# Exploring an antibody interface with a DUF4136 protein

The target was a DUF4136 domain-containing protein from Sphingomonadales: MLSKTRQIALAATGAIILVTTGCATTSTPYQPLSAGSRVSGGYSDIRIDETHYRVSFAGNRLASRERVESYLLFRAAELTLLKGYDYFIIQDREVEHQIERQVRRDPLYDPWHSPYHTYWRPYWRYYRNGRGWYHWYPYYGDPFWADRYNIRTIERFEASADIMLGKGERPNGNLRSFDAREVRDRLAQQIEYPTN

The starting binder was an antibody Fv: VH: QVQLVQSGAEVKKPGASVKVSCKAFGYNFFRYSIHWVRQAPGQGLEWVGWIHILEDIQRYAQKFQGRVTMTRDTSISTAYMELSRLRSDDTAVYYCARVLGVDYGHLDSWGQGTMVTVSS VL: DIQMTQSPSSVSASVGDRVTIACQASQYISNYLNWYQQRPGKAPQLLIYKASNLHSGVPSRFSGSGSGTDFTLTINSLQPEDFATYYCQQDYSAFLTFGGGTKLEIK

Predicted starting complex, target first:
């Protein structure tokens, strides 16, 4: 007969649990995504296979676009080095190609360009209070997030990228490849870590 | 002022274990990794391993794999190195040192060292 | 593992001399090479990181150079406090390795 001691197991089914409020006072620092963090948000990574990872960074609404993009890029570099590899390649997703063909460009809306690297174009989604997650494609001129919603109703947003890890020198002819040490070194001064 | 303060000297018999502590002062403990480096009497520096403070991930030199455990307690800004199944050739000064960033790098601040003596 | 070879293993010099210490890596490490000073009975201290950058508080008489596999620490106009053991160390790999050390002795 099993013990009467009850153990409440929190079964994480791969969903990232984000606890955010409209009262956040600090932009999300570079921290692991975990329940119970004082400031909501952070990075997570899912191993798809030995050399293929999906990295994500969730920012609260105080986190700038630039922070989320750069912290995700820094996480990609850090993960690459932690796994014993030297470079990473951001994968081009078939879903993004299909969206690019279907997204009608609004003439009043300019597509985003990455301020840190031309080919660092992660996949974005945002959370609307009371509605859930919505995908959007800012690098392809997707107007729906700007036209349909007051920006104040966006509680948080997340960027993600699929990366392939490689050893040795990055392939120079591949513009989607990144030397992990160069990325880490360039971004290191910008990283804000959590405090106790 | 940045400071790493280590626990005091230890004398152990062969086969025992030792746990050395390293308490950090004057900086954000999450911003730096902690490395452990030892030096046998009259010998050079030998890297033992490191711990990623933010993620609690460890890497150990091959020579120590299976005998060393590195941990940390972020609530008191303290890192630990435990070395088991001690041998006489484990006699050394054990240093902790920090690295800027959450990975490996250059060791910009060092503890004072902890002498561990293994003798029968 | 990346092996680091220092030369010479010891050198005798006088106050005011210029001393050069070499460090060679067994494979390409770009500029991920650091230099440390260890005085007798003391913990090592960082002098130079990333081949040529002086750590905060290090006197300008210390300089570093090199890239790839061959690196040099130079001390211009030796002072009494410079008589110590010097170590190179690579951080190109997550598995750090040190050179064997160079003992700088007063002549």
């Amino acid at each position: 007969m099993l013990s009467k001691t009850r153990q409440i197991a929190l079964a994480a089914t791969g969903a990232i649990i984000l606890v955010t409020t409209g009262c956040a006072t600090t932009s999300t620092p570079y921290q692991p995504l975990s329940a119970g963090s004082r400031v909501s948000g952070g990075y997570s990574d899912i191993r798809i296979d030995e050399t293929h990872y999906r990295v994500s960074f969730a920012g609260n609404r105080l986190a700038s676009r630039e922070r989320v993009e750069s912290y995700l890029l820094f996480r990609a570099a850090e993960l690459t080095l932690l796994k014993g590899y030297d470079y990473f390649i951001i994968q081009d997703r078939e879903v993004e190609h299909q969206i690019e063909r279907q997204v009608r460009r609004d003439p009043l809306y300019d597509p985003w360009h990455s301020p840190y690297h031309t080919y660092w174009r992660p996949y974005w989604r945002y959370y609307r209070n009371g509605r859930g997650w919505y995908h959007w494609y800012p690098y392809y001129g997707d107007p729906f997030w700007a036209d349909r919603y007051n920006i104040r109703t966006i509680e948080r947003f997340e960027a993600s990228a699929d990366i392939m890890l490689g050893k040795g020198e990055r392939p120079n002819g591949n513009l989607r490849s990144f030397d992990a040490r160069e990325v880490r070194d360039r971004l290191a001064q910008q990283i804000e870590y959590p405090t106790n | 002022q940045v400071q790493l303060v280590q626990s005091g000297a230890e004398v152990k018999k062969p086969g025992a274990s030792v746990k050395v502590s390293c308490k950090a002062f004057g900086y954000n403990f999450f911003r730096y990794s902690i490395h452990w480096v030892r030096q046998a009497p009259g010998q050079g520096l030998e890297w033992v391993g490191w711990i990623h403070i933010l993620e609690d991930i460890q890497r150990y030199a091959q020579k120590f794999q299976g005998r060393v455990t590195m941990t940390r307690d972020t609530s008191i800004s303290t890192a630990y190195m435990e070395l088991s199944r001690l041998r006489s050739d484990d006699t050394a000064v054990y240093y902790c040192a920090r690295v800027l960033g959450v990975d490996y790098g250059h060791l910009d601040s060092w503890g004072q060292g902890t002498m561990v003596t293994v003798s029968s | 593992d990346i092996q680091m070879t220092q030369s010479p293993s010891s050198v005798s010099a006088s106050v005011g001399d210029r001393v050069t210490i070499a460090c060679q890596a067994s494979q390409y490490i770009s500029n991920y090479l650091n230099w440390y000073q260890q005085r007798p009975g003391k913990a090592p201290q960082l002098l130079i990181y990333k081949a040529s950058n002086l750590h905060s508080g290090v006197p300008s008489r210390f300089s570093g150079s090199g890239s790839g596999t061959d690196f040099t620490l130079t001390i211009n106009s030796l002072q009494p406090e410079d008589f110590a053991t010097y170590y190179c160390q690579q951080d190109y790999s997550a598995f750090l390795t040190f050179g064997g050390g160079t003992k700088l002795e007063i002549k």

Residues are numbered sequentially along each chain. Every structure and change in binding below came from computation, with nothing measured in the lab.

The site combined a helical surface with the target's C-terminal tail, I191 to N196. The heavy chain lay against that tail, covered the hydrophobic target residues L81 and L82, and met charged neighbors including R75, E78 and R184. The light chain engaged target R181 and D185. Each candidate was built on the best design so far, the parent sequence.

## 1. Heavy-chain L54T and Y104N, light-chain K50V

For binding to the target, heavy-chain L54T and Y104N with light-chain K50V were predicted to be very harmful. The leucine had nestled against target Y30, P32, Y193 and P194, the tyrosine against L81, and the lysine had paired with D185. Smaller side chains and a missing charge plausibly undermined those contacts, though the new pose was unreliable.

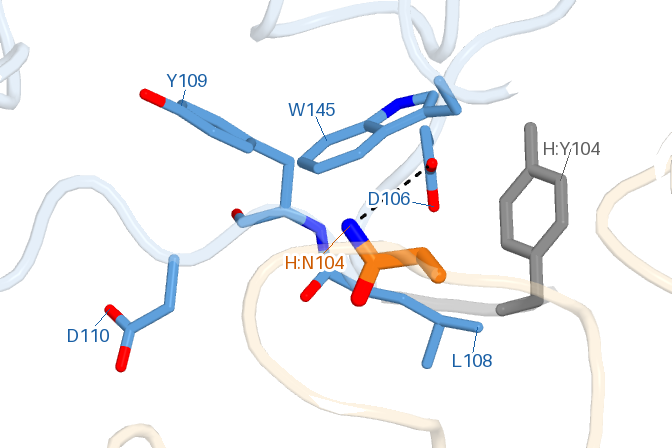
Heavy-chain Y104N, with the parent overlaid on the new pose, shows the old side chain in gray, the new in orange, and target D106, L108, Y109, D110 and W145 in blue. Each close-up shows one of several predicted models, with close polar atoms joined by dashes; the discussion ignores those that don't recur across predictions.

## 2. Heavy-chain F30E, light-chain Y92G

After heavy-chain F30E and light-chain Y92G, the binder was expected to hold the target far more loosely than the parent sequence did. The phenylalanine had touched target P194 and N196, while the tyrosine lay against R181 and hydrogen-bonded to it through its own backbone. Both rings were gone, and no dependable complex emerged.

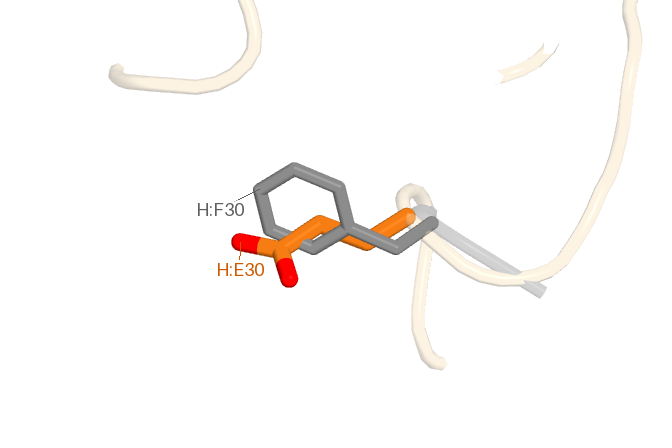
Heavy-chain F30E is shown with the parent overlaid on the new pose and no target residue close enough to draw.

## 3. Heavy-chain N28Y, light-chain Y92S

The candidate with heavy-chain N28Y and light-chain Y92S looked like a large step backward in predicted binding. The asparagine had hydrogen-bonded to the backbone of target P194. Tyrosine may have been too long for that job, and serine too short to cover target R181, but the pose was too uncertain to tell.

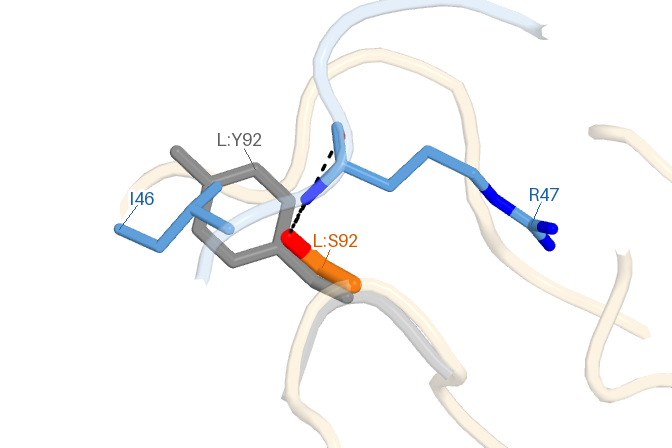
Light-chain Y92S appears near target I46 and R47, with the parent overlaid on the new pose.

## 4. Heavy-chain R31D and E55I

Compared with the parent sequence, heavy-chain R31D and E55I were predicted to reduce affinity sharply. The arginine had contacted target Y193 and hydrogen-bonded to the I191 backbone. The glutamate had formed a hydrogen bond with target Y43 and a salt bridge with R75, neither possible for an isoleucine side chain. The new contacts could not be assigned.

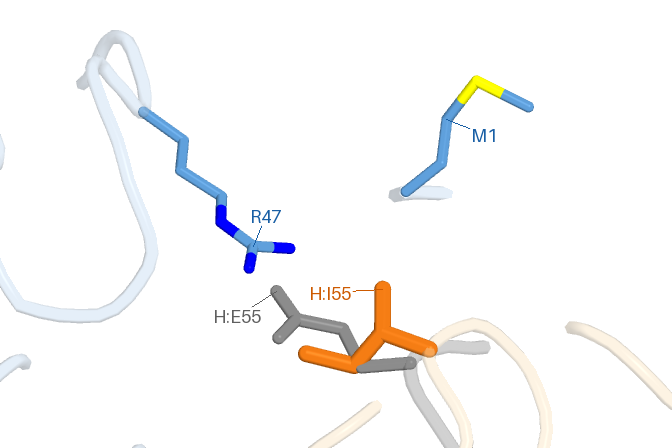
Heavy-chain E55I appears near target M1 and R47, with the parent overlaid on the new pose.

## 5. Heavy-chain E55W, V102H and D103Y

For modelled binding, heavy-chain E55W, V102H and D103Y were severely damaging. They removed the acids paired with target R75 and R184 and enlarged the residue beside target E78 and Y193. Lost charge pairing and crowding were both plausible, with no trustworthy pose to separate them.

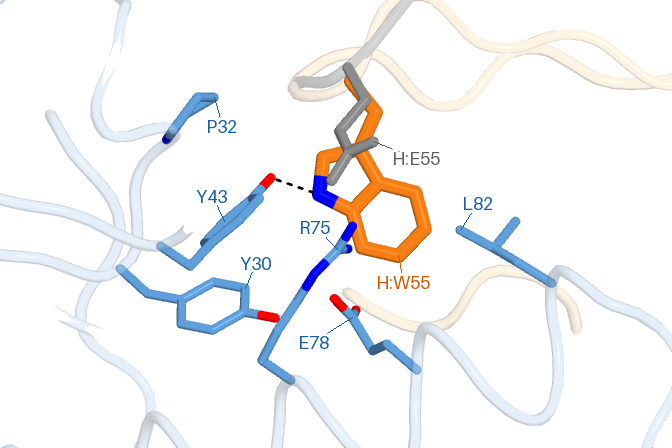
Heavy-chain E55W is shown with target Y30, P32, Y43, R75, E78 and L82.

## 6. Heavy-chain N28M

After heavy-chain N28M alone, the predicted grip on the target was much looser. Methionine's side chain could not reproduce this CDR-H1 asparagine's hydrogen bond to the target P194 backbone. Although the new pose was unreliable, this isolated replacement suggested that a short, polar anchor at the tail mattered.

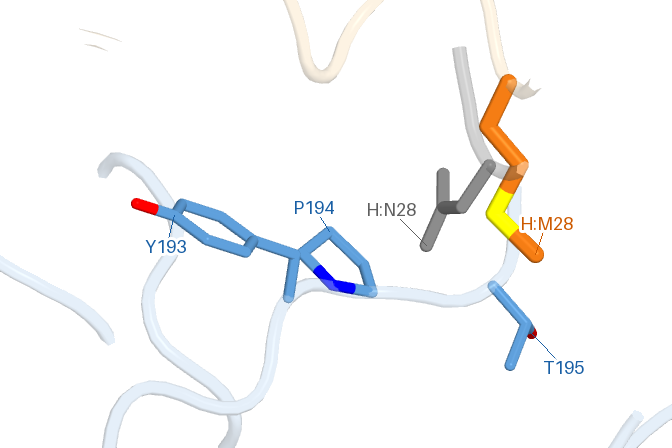
Heavy-chain N28M is shown with target Y193, P194 and T195.

## 7. Light-chain Y92F

Honestly, light-chain Y92F looked like a wash in the prediction. Phenylalanine in CDR-L3 kept both the packing and the backbone hydrogen bond with target R181, suggesting that the hydroxyl was dispensable. Elsewhere, heavy-chain E55 came near the similarly charged target D45. The starting design remained the parent sequence.

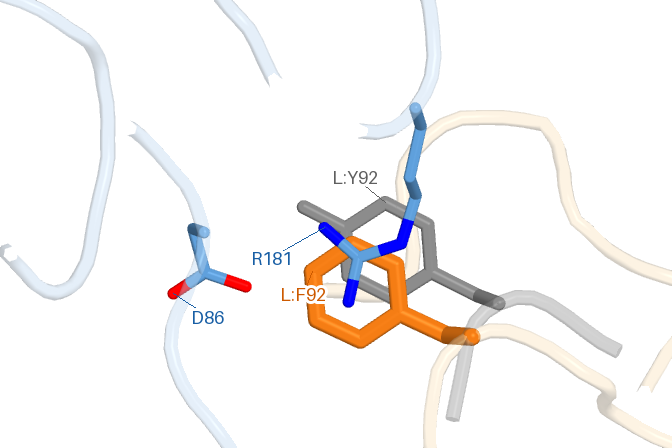
Light-chain Y92F is shown with target D86 and R181.

## 8. Heavy-chain G101A, light-chain S30R

Heavy-chain G101A with light-chain S30R was predicted to enhance affinity over the parent sequence. In CDR-L1, serine had made no lasting contact, whereas arginine reached target D179 in a salt bridge, despite the nearby positive R181. In CDR-H3, glycine had grazed target Y193 and alanine made no consistent contact. The bridge was a plausible explanation, but neither replacement was tested alone. Both were carried forward.

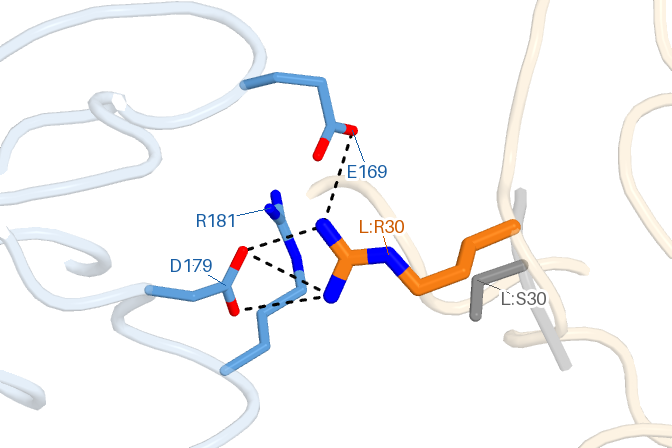
Light-chain S30R is shown with target E169, D179 and R181.

## 9. Heavy-chain N28V, light-chain Y92S

For predicted binding, heavy-chain N28V with light-chain Y92S was very harmful. Valine lacked the amide that had bonded to the target P194 backbone, and serine lacked the ring that had covered R181. As in the third candidate, no convincing pose emerged.

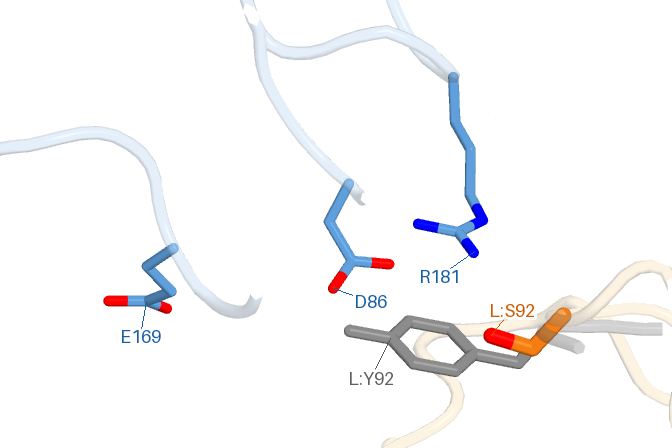
Light-chain Y92S is shown with target D86, E169 and R181.

## 10. Heavy-chain L54Y and D103E, light-chain Y92Q

After heavy-chain L54Y and D103E with light-chain Y92Q, the binder was expected to hold on far more weakly. Tyrosine may have crowded the leucine's niche among target Y30, P32, Y193 and P194. Glutamate lengthened the acid paired with target R184, and glutamine removed the ring beside R181. The uncertain pose left the cause open.

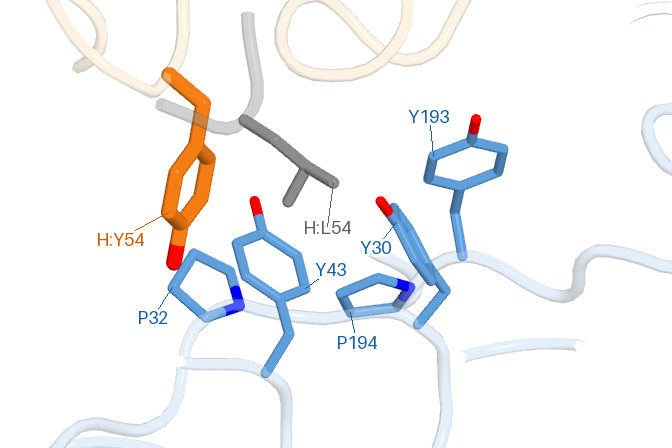
Heavy-chain L54Y is shown with target Y30, P32, Y43, Y193 and P194.

## 11. Heavy-chain Y104E

Heavy-chain Y104E looked like a step backward for computed affinity. The CDR-H3 tyrosine had rested on target L81, while glutamate found no stable partner, and the neighboring heavy-chain D103 lost its bridge to target R184. A carboxylate was probably a poor cover for a leucine.

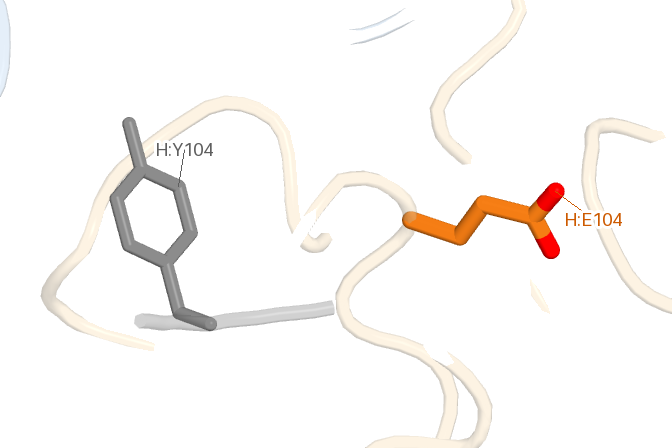
Heavy-chain Y104E is shown with the parent overlaid on the new pose and no target residue within drawing distance.

## 12. Heavy-chain V102T

Compared with the parent sequence, heavy-chain V102T was predicted to enhance affinity. Valine had touched target F74, E78 and Y193, and threonine kept the aromatic contacts while leaving E78. A similarly shaped but more polar residue may have suited this partly charged spot, though no new hydrogen bond explained the gain. The replacement was kept.

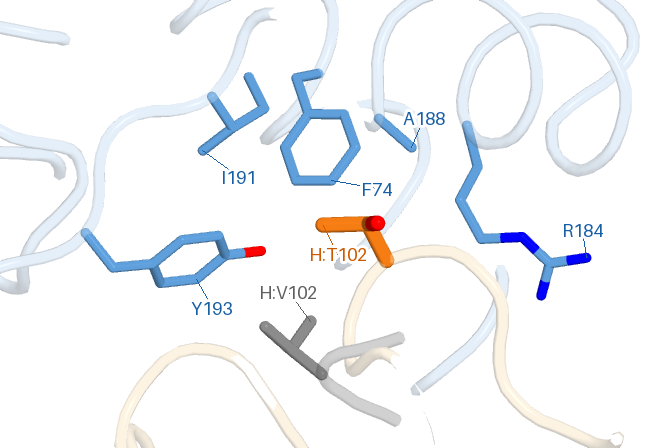
Heavy-chain V102T appears with target F74, R184, A188, I191 and Y193, with the parent overlaid on the new pose.

## 13. Heavy-chain L54F, T102W and D103N

For binding, heavy-chain L54F, T102W and D103N were predicted to be highly detrimental. Tryptophan added contacts with target Y30, Y43 and E78, while phenylalanine traded Y30 and Y193 for Q31. Asparagine only brushed the target, as the aspartate had by then. Heavy-chain R31 and H52 lost their hydrogen bonds to target I191 and E78, so the extra bulk may have displaced its neighbors.

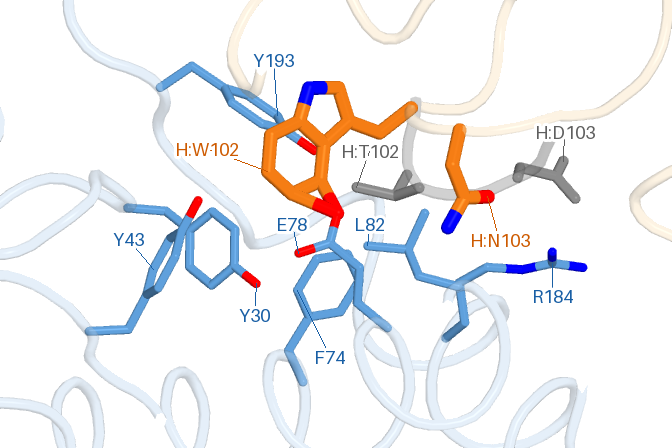
Heavy-chain T102W and D103N are shown with target Y30, Y43, F74, E78, L82, R184 and Y193.

## 14. Heavy-chain F30L and S33N, light-chain A94Q

After heavy-chain F30L and S33N with light-chain A94Q, the binder was predicted to hold the target more tightly. The CDR-L3 glutamine hydrogen-bonded to the backbones of target L81 and L82, where alanine had made no lasting contact. Leucine kept target P194 and added N196, while heavy-chain position 33 stayed unengaged.

Elsewhere, heavy-chain T102 reached target I191, and heavy-chain Y104 bonded to the target L81 backbone. Heavy-chain R31 lost its bond to target I191, and heavy-chain L54 left target Y30. The new backbone bonds may have outweighed these losses, but the replacements shared the credit, and all were kept.

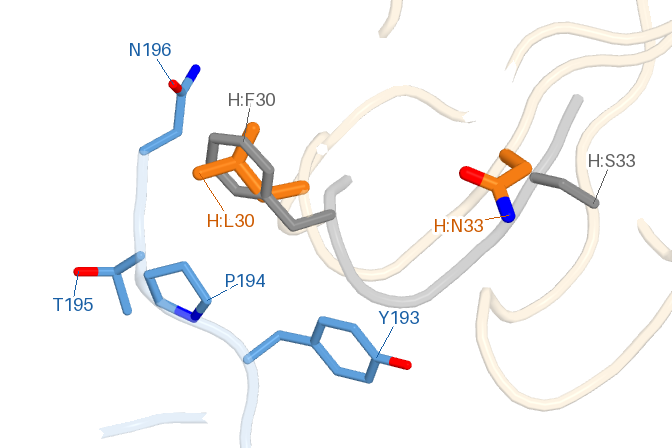
Heavy-chain F30L and S33N are shown with target Y193, P194, T195 and N196.

## 15. Heavy-chain H52F and Y104D, light-chain K50Q

The candidate with heavy-chain H52F and Y104D plus light-chain K50Q looked like a setback in predicted binding. Aspartate exchanged the tyrosine's hold on target L81 for salt bridges with R181 and R184. Phenylalanine touched target E78 without histidine's hydrogen bond, and both light-chain Q50 and Y32 lost contact with target D185. The new bridges apparently did not compensate.

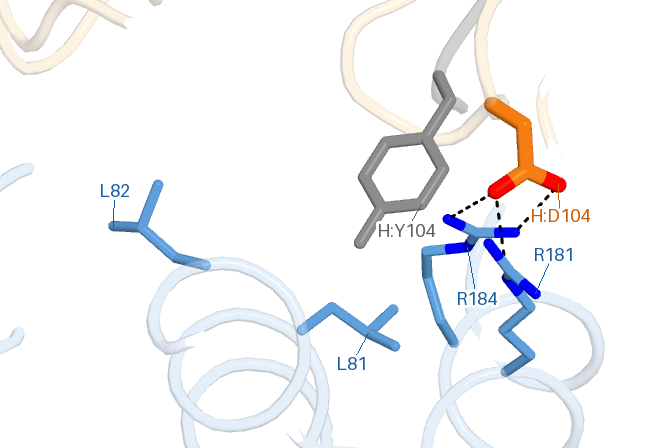
Heavy-chain Y104D is shown with target L81, L82, R181 and R184.

## What this target wants

Candidate 14 was the best overall, with far better predicted binding than the start. It carried heavy-chain F30L, S33N, G101A and V102T, plus light-chain S30R and A94Q.

Its sequence was: VH: QVQLVQSGAEVKKPGASVKVSCKAFGYNFLRYNIHWVRQAPGQGLEWVGWIHILEDIQRYAQKFQGRVTMTRDTSISTAYMELSRLRSDDTAVYYCARVLATDYGHLDSWGQGTMVTVSS VL: DIQMTQSPSSVSASVGDRVTIACQASQYIRNYLNWYQQRPGKAPQLLIYKASNLHSGVPSRFSGSGSGTDFTLTINSLQPEDFATYYCQQDYSQFLTFGGGTKLEIK

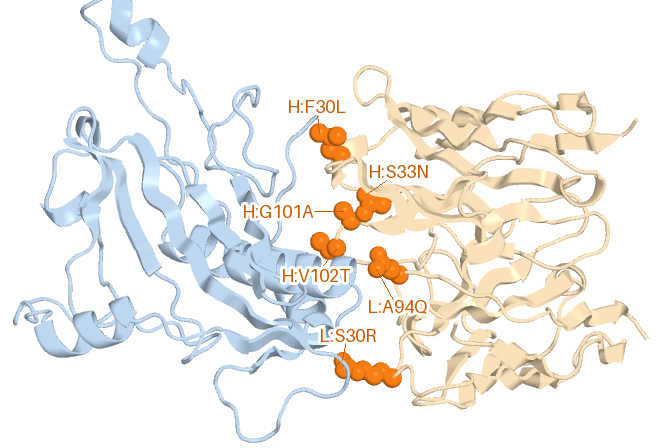
The final complex shows the target in pale blue and the binder in pale orange, with changed side chains as orange spheres.

On the heavy chain, the predictions favored asparagine at 28 for the target's tail backbone, compact threonine at 102 against target F74 and Y193, and tyrosine at 104 over target L81. Single replacements supported each. Less directly, they favored heavy-chain L54 for hydrophobic packing, H52 for hydrogen bonding to target E78, and heavy-chain E55 for pairing with target R75.

On the light chain, they favored an aromatic ring at 92 against target R181, positive residues at 30 and 50 opposite target D179 and D185, and glutamine at 94 reaching the target backbone. That evidence came mostly from combined replacements.

The predictions argued against acids at heavy-chain 104, and against combinations that put larger rings at heavy-chain 54 or 102 or stripped established polar contacts. They favored modest additions that left the core packing intact.